# A nanobody against a dinitrogenase iron-molybdenum cofactor biosynthesis protein

The target was a dinitrogenase iron-molybdenum cofactor biosynthesis protein from Eubacteriales.

Target sequence: MTYRVALASSDGIVVNRHFGKSEKFQIYEVNDEHEAKFIEERENTPSCQEFEHSEEALLKTIKVIKDCRVVFVSRIGAGAYDELRRHGIEAFEMVREVNEIIEKLKKTNIKYLS

Starting nanobody, numbered sequentially: QVQLVESGGGLVQPGGSLRLSCAASGFTLSSYAMSWVRQAPGEGFEWVSSILYGGVTFDGDSAKGRFTTSRDDAKNTLYLQMSNLQPEDTGVYYCATGMRFGDFSRYGSWGQGTQVTVSS

A model of the two together, with the target as the first chain:
């Protein structure tokens, strides 16, 4: 069993971006053999810009990571959080190093993620 | 109806240990991200730890190395094992549905809390 994780990071080192302002997501894949691998960096047009808020922009950002089960961000608004959950994605507010998060995720027993 | 009931708090001396429990009813605990949150007298809430629905835990800086969050799926119960307790750990400890949020109003269901007092 495997699952994918998105991390909102401008530098690939620290989760440092608000979900709605993130231009890049780091994508990792984690399996039940305690392995994790970097898949790719995905580009995104931020959904939270001044007068250009729209549901279309939010849904476009969610589509970028729709294959992920979790996303780590520095902050997320209630509306975006609710929409992610409707798409089966749980968001976590956590400003930590990407490697620290990934190493902890490698220790999980993921067979109960369903 | 969803219910969370914390227990296991009490008075301990510095350096002591306590195990807090959070009994859940009305939902399957392992299907949710869960958190421990505490509030010291006269202060705001502080995130203590969270456990994901795969069993991995994330701890706040104040709990690092001293507290262990775990879950017993058969008993539908969340635990917080606290060791080497210090006076700064005094407060009411809550379990809640949800992950770490800066805005504590965004946690879902909360328990009533259990008091932990660390003093000599």
């Amino acid at each position: 069993m495997t699952y994918r994780v998105a991390l909102a990071s401008s530098d690939g080192i620290v989760v440092n971006r608000h979900f709605g302002k993130s231009e890049k997501f780091q994508i990792y894949e984690v399996n039940d053999e305690h392995e994790a691998k970097f898949i790719e960096e995905r580009e995104n047009t931020p959904s939270c810009q001044e007068f250009e808020h729209s549901e279309e922009a939010l849904l476009k950002t969610i589509k970028v990571i729709k294959d992920c089960r979790v996303v780590f961000v520095s902050r997320i608004g209630a509306g975006a959080y609710d929409e992610l959950r409707r798409h089966g994605i749980e968001a976590f507010e956590m400003v930590r190093e990407v490697n620290e998060i990934i190493e902890k995720l490698k220790k999980t027993n993921i067979k109960y993620l369903s | 109806q969803v219910q969370l009931v914390e227990s296991g708090g009490g008075l301990v001396q510095p350096g002591g240990s306590l195990r807090l429990s959070c009994a859940a009813s009305g939902f399957t605990l392992s299907s949710y991200a869960m958190s421990w949150v505490r509030q010291a007298p006269g202060e705001g809430f502080e995130w203590v730890s969270s456990i994901l629905y795969g069993g991995v835990t994330f701890d706040g800086d104040s709990a690092k190395g001293r507290f262990t969050t775990s879950r017993d799926d058969a008993k539908n119960t969340l635990y917080l094992q606290m060791s080497n307790l210090q006076p700064e750990d005094t407060g009411v400890y809550y379990c809640a549905t949800g992950m770490r949020f800066g805005d504590f109003s965004r946690y879902g269901s909360w328990g009533q809390g259990t008091q932990v007092t660390v003093s000599s």

All structures and binding outcomes here were predicted by computation, and none was measured in an assay.

## CDR2 and CDR3 against the target

The first design, Thr57Asp in CDR2, was predicted to bind more tightly than the starting nanobody. Both residues made the same backbone hydrogen bond to target Lys104, so the contacts did not explain the gain. This design became the reference, the best so far and the basis for further substitutions.

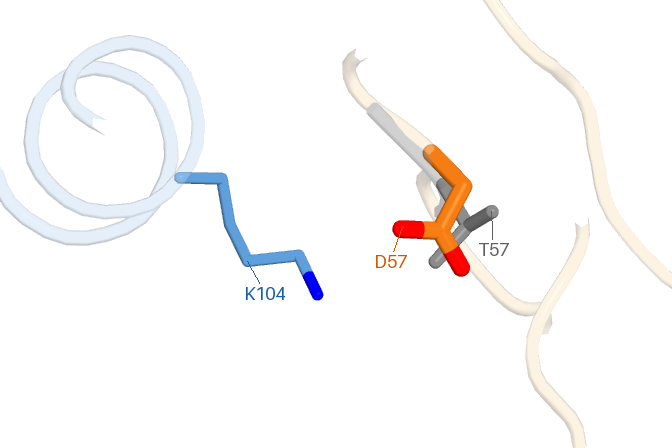
Thr57Asp beside target Lys104, with the old side chain gray, the new one orange and target residues blue. Each close-up shows one of several predicted models, with close polar atoms joined by dashes; the description keeps to bonds found in a majority of the models.

With Arg106Tyr in CDR3, the modelled binding was far worse than the reference's. The arginine had packed against target Ala78, whereas the tyrosine design could not be placed reliably. One small contact hardly accounted for this, although the lost positive charge may have mattered.

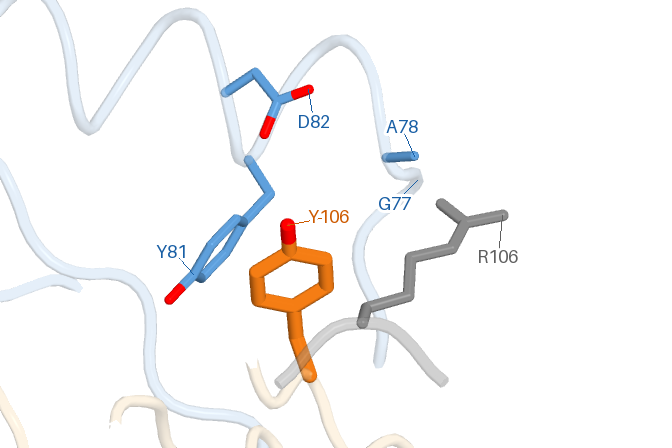
Arg106Tyr, laid onto the earlier pose, with target Gly77, Ala78, Tyr81 and Asp82.

Phe58Tyr in CDR2 was expected to weaken binding greatly. The phenylalanine had nestled among target Phe72, Phe92, Met94, Ile101, Lys104 and Leu105, and with tyrosine no convincing pose emerged. This largely hydrophobic pocket probably had neither room nor a partner for a hydroxyl.

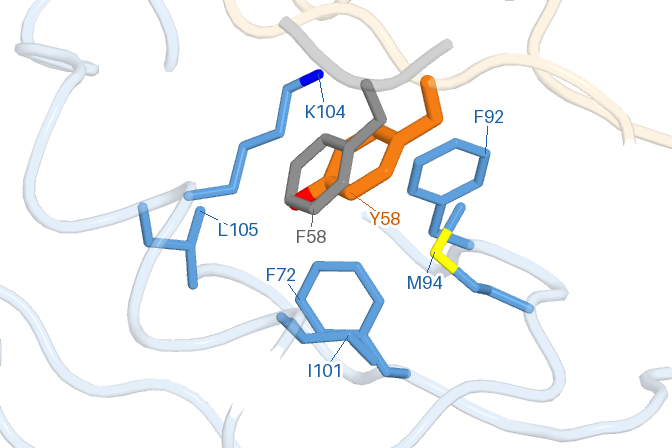
Phe58Tyr with target Phe72, Phe92, Met94, Ile101, Lys104 and Leu105.

In terms of predicted binding, Asp57Glu was a step backward from the reference. Glutamate only grazed target Lys104, where aspartate had made its backbone hydrogen bond, and binder Gly54 lost a backbone bond to target Asn109. The charge was unchanged, so a negative charge alone was apparently insufficient.

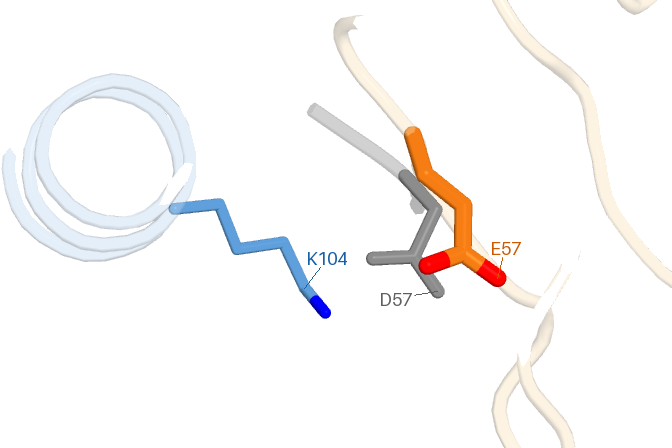
Asp57Glu beside target Lys104.

The computed outcome of Asp57Lys was a large loss of binding. The pose that had held residue 57 against target Lys104 gave way to an uncertain one. Repulsion between the two lysines may have contributed.

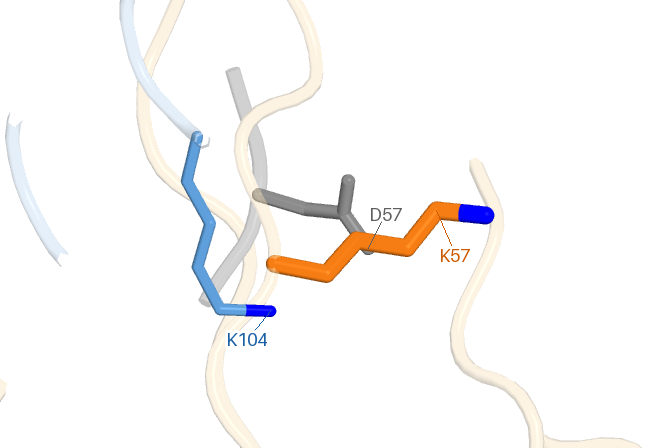
Asp57Lys beside target Lys104.

According to the structural model, Phe58Gly sharply decreased binding. Glycine left no side chain to fill the pocket around target Phe72, Phe92 and Met94, and no dependable pose was found. The ring looked like an anchor for the interface.

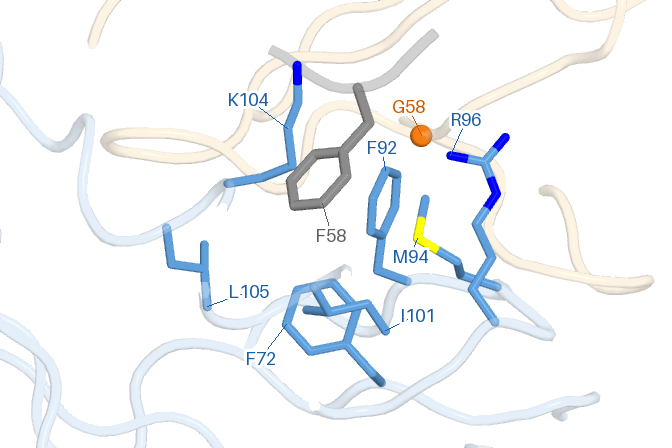
Phe58Gly, laid onto the earlier pose, with target Phe72, Phe92, Met94, Arg96, Ile101, Lys104 and Leu105.

## The target's strands and their edges

Arg100Phe in CDR3 gave a nanobody predicted to bind more loosely than the reference. The arginine had packed on target Ile76, hydrogen-bonded to its backbone and formed a salt bridge with target Glu93. A phenyl ring could supply neither polar interaction, and the design's placement became uncertain.

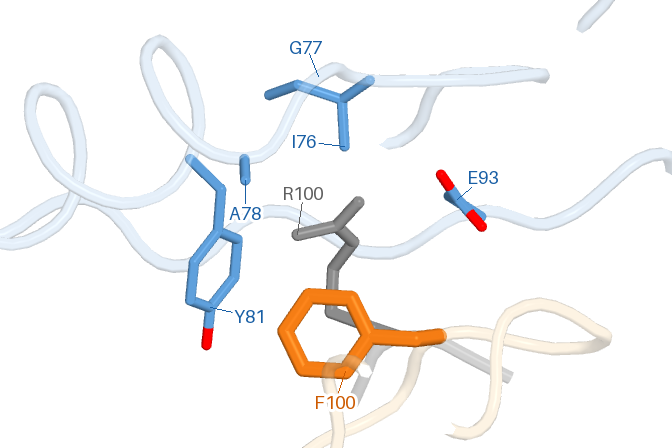
Arg100Phe with target Ile76, Gly77, Ala78, Tyr81 and Glu93.

With Tyr53Asn in CDR2, the target was engaged less well in the model. Tyrosine had lain against target Arg69, Val70 and Leu113, while the smaller asparagine just brushed target Glu90. Binder Asp57 gained a salt bridge to target Lys104, but binder Val56 stopped packing on that lysine and binder Gly54 lost its bond to target Asn109. The broad aromatic surface probably helped seat the loop.

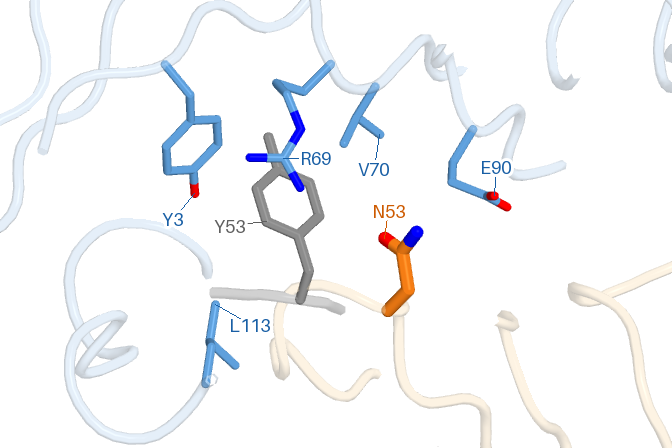
Tyr53Asn with target Tyr3, Arg69, Val70, Glu90 and Leu113.

Phe58Leu was expected to weaken binding severely. Leucine kept the hydrophobic character, yet the phenylalanine's packing in the pocket was replaced by no credible pose. Taken with the tyrosine and glycine results, this suggested that the pocket needed the size and flat shape of an unsubstituted phenyl ring.

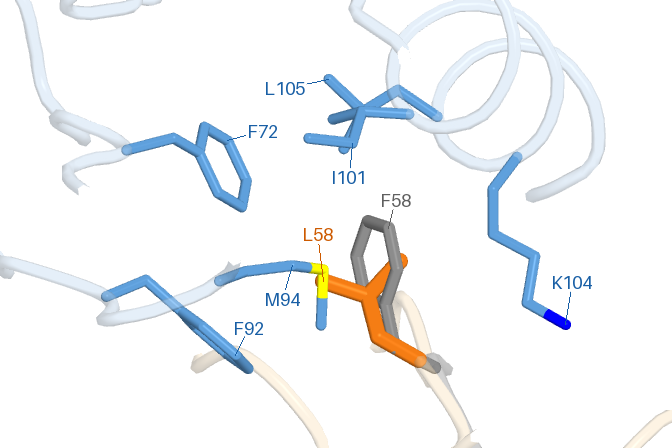
Phe58Leu with target Phe72, Phe92, Met94, Ile101, Lys104 and Leu105.

For predicted binding, Arg100Tyr was a long step backward. Despite its hydroxyl, tyrosine yielded no trustworthy pose to replace the arginine's contacts with target Ile76 and Glu93. Like phenylalanine, it lacked arginine's charge and flexible reach.

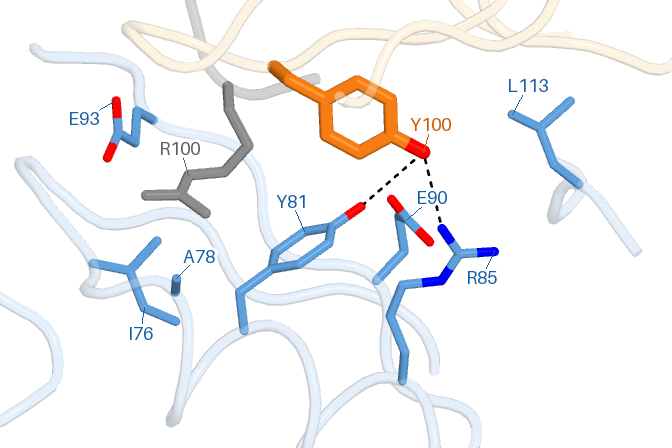
Arg100Tyr with target Ile76, Ala78, Tyr81, Arg85, Glu90, Glu93 and Leu113.

## CDR1 and the neighboring loops

The modelled outcome of Ala33Gly in CDR1 was a gain in binding. Alanine had packed on target Glu90, whereas glycine made no lasting contact, and the pose shifted. Binder Gly55 took over from Gly54 the backbone bond to target Asn109. Binder Gly54 instead bonded to target Thr108, on which binder Val56 no longer packed, and binder Asp57 gained a salt bridge to target Lys104. Removing the methyl may have let the nanobody settle more favorably. This design became the reference.

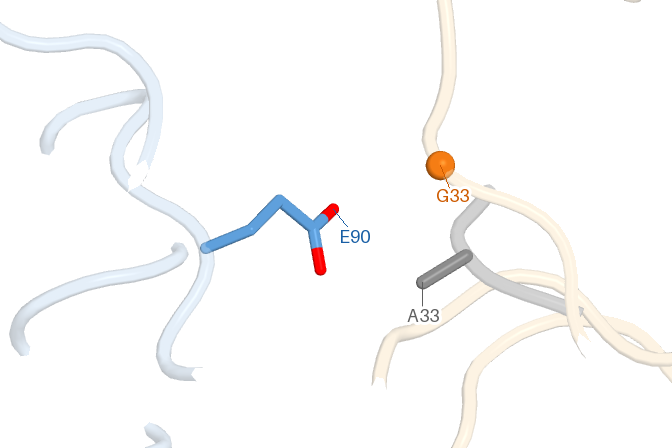
Ala33Gly beside target Glu90.

According to the model, Gly55Ile, Arg100Tyr, Gly102Leu and Asp103Glu together decreased binding. The nanobody took a different pose, in which Ile55 packed on target Tyr3 instead of bonding to target Asn109. Binder Tyr100 scarcely reached target Phe92, where arginine had packed while making a backbone bond to target Glu93. Binder Leu102 traded the glycine's backbone bond to Glu93 for packing on target Met94, Arg96 and Lys104. Binder Glu103 packed on target Met94 and formed a salt bridge with target Arg96, whereas aspartate had only skimmed target Ala78. The new contacts apparently did not make up for the lost backbone bonds, but no single substitution could be blamed.

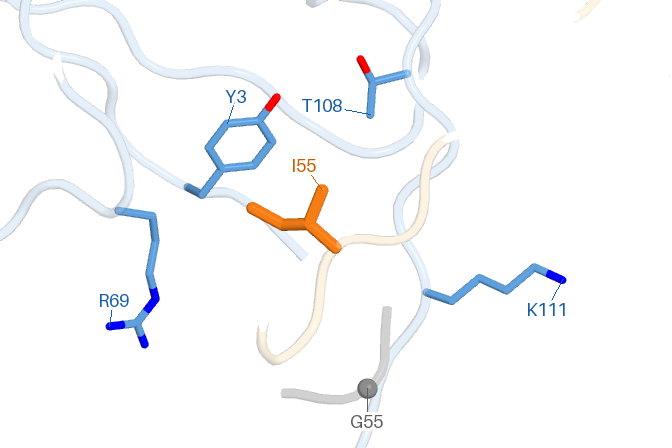
Gly55Ile, with the old binder laid onto the new pose, and target Tyr3, Arg69, Thr108 and Lys111.

Asp57Asn produced a nanobody predicted to bind far more loosely. In this reference, aspartate had a backbone bond and a salt bridge to target Lys104, plus a hydrogen bond to target Asn109. Neutral asparagine hardly met Lys104. The pose shifted, and binder Gly54, Gly55 and Thr69 lost their bonds to target Thr108 and Asn109. New packing by binder Tyr53, Val56 and Asp73 seemed a poor exchange for that polar network.

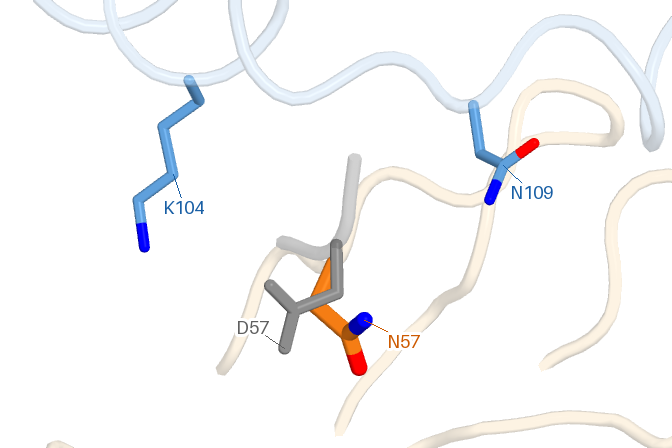
Asp57Asn with target Lys104 and Asn109.

With Leu52Ile, Gly54Thr, Asp57Tyr and Phe101Tyr in place, the computed binding was better than the reference's. Binder residue 52 moved from target Phe92 to target Tyr3, and binder Thr54 also packed on Tyr3, replacing the glycine's bond to target Thr108. Binder Tyr57 gave up the aspartate's polar contacts to pack on target Asn109, while binder Gly55, Thr69 and Ser70 lost their earlier interactions with that asparagine. Binder Tyr101 kept the packing on target Tyr81 and Glu93, lost that on target Ile76 and Ala78, and added a hydrogen bond to the backbone of target Ala91. Credit could not be divided among the four, but a charge at position 57 was evidently dispensable in this setting. All four were carried into the new reference.

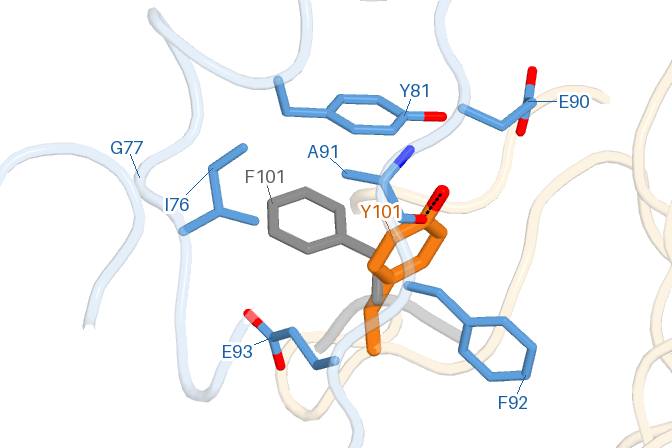
Phe101Tyr with target Ile76, Gly77, Tyr81, Glu90, Ala91, Phe92 and Glu93.

## The base of CDR2 and the CDR3 backbone

Ile51Pro was expected to weaken binding. Neither residue held a steady contact with the target, but the pose shifted. Binder Ile52 and Thr54 left target Tyr3, and binder Val56 left target Leu105, while CDR1 gained backbone bonds to target Tyr81 and Arg85. Proline, which constrains the backbone and lacks an amide hydrogen, may have distorted the base of CDR2.

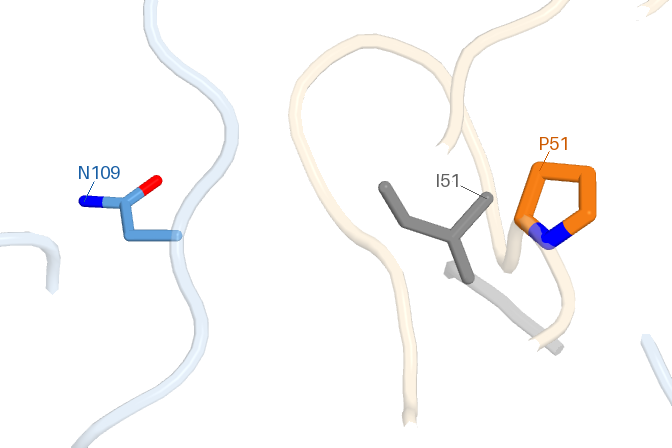
Ile51Pro with target Asn109.

In predicted binding, Arg100Gln fell behind the reference. Here the arginine had packed on target Phe92 and made two hydrogen bonds to the backbone of target Glu93, one through its own backbone. Glutamine made only glancing contact with Glu93. Being polar was seemingly not enough without arginine's length or charge.

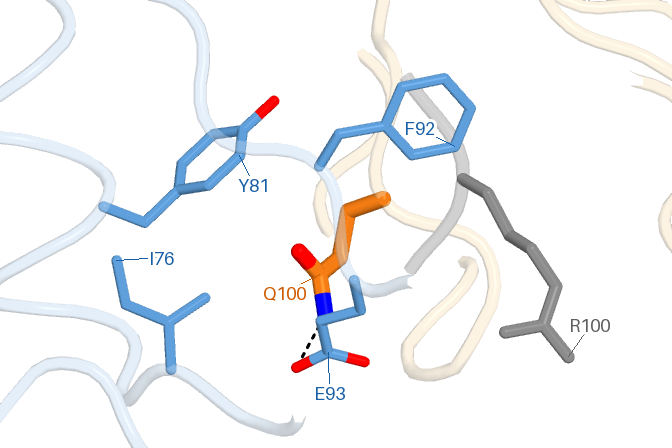
Arg100Gln with target Ile76, Tyr81, Phe92 and Glu93.

## What this target wants from a binder

The best design differed from the start by Ala33Gly, Leu52Ile, Gly54Thr, Thr57Tyr and Phe101Tyr. It was predicted to bind far better than the starting nanobody, with moderate confidence in the modelled interface.

Final sequence: QVQLVESGGGLVQPGGSLRLSCAASGFTLSSYGMSWVRQAPGEGFEWVSSIIYTGVYFDGDSAKGRFTTSRDDAKNTLYLQMSNLQPEDTGVYYCATGMRYGDFSRYGSWGQGTQVTVSS

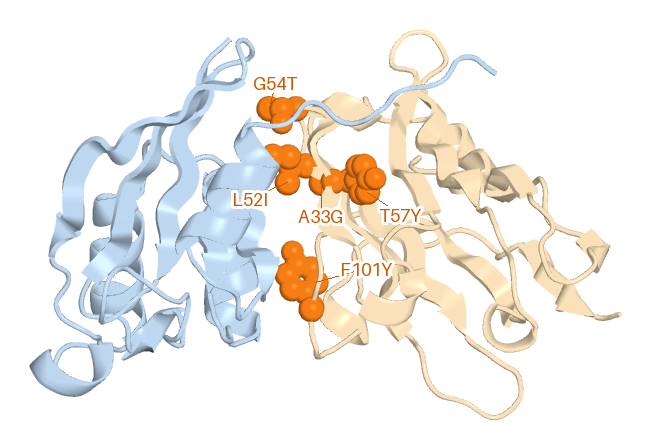
The final complex, with the target pale blue, the binder pale orange and side chains that differ from the start as orange spheres.

Above all, the predictions favored phenylalanine at binder position 58, filling the hydrophobic pocket around target Phe72, Phe92, Met94 and Ile101. They also favored arginines at binder positions 100 and 106. In the final model, the first bonded to the backbone of target Glu93, while the second formed a salt bridge with its side chain and bonded to the backbone of target Ile76.

Around these anchors, the models preferred glycine at binder position 33 and tyrosine at 53, the latter finally resting on target Tyr3 and Arg69. Binder Ile52, Thr54, Tyr57 and Tyr101 were supported only as a set, packing on target Tyr3, Asn109 and Tyr81. Position 57 seemed to depend on its surroundings, since aspartate was the best single substitution there but tyrosine served within that set.

The predictions argued against tyrosine, leucine or glycine at binder position 58, aromatic rings or glutamine at 100, and tyrosine at 106. They also disfavored glutamate, lysine or asparagine at 57, asparagine at 53 and proline at 51.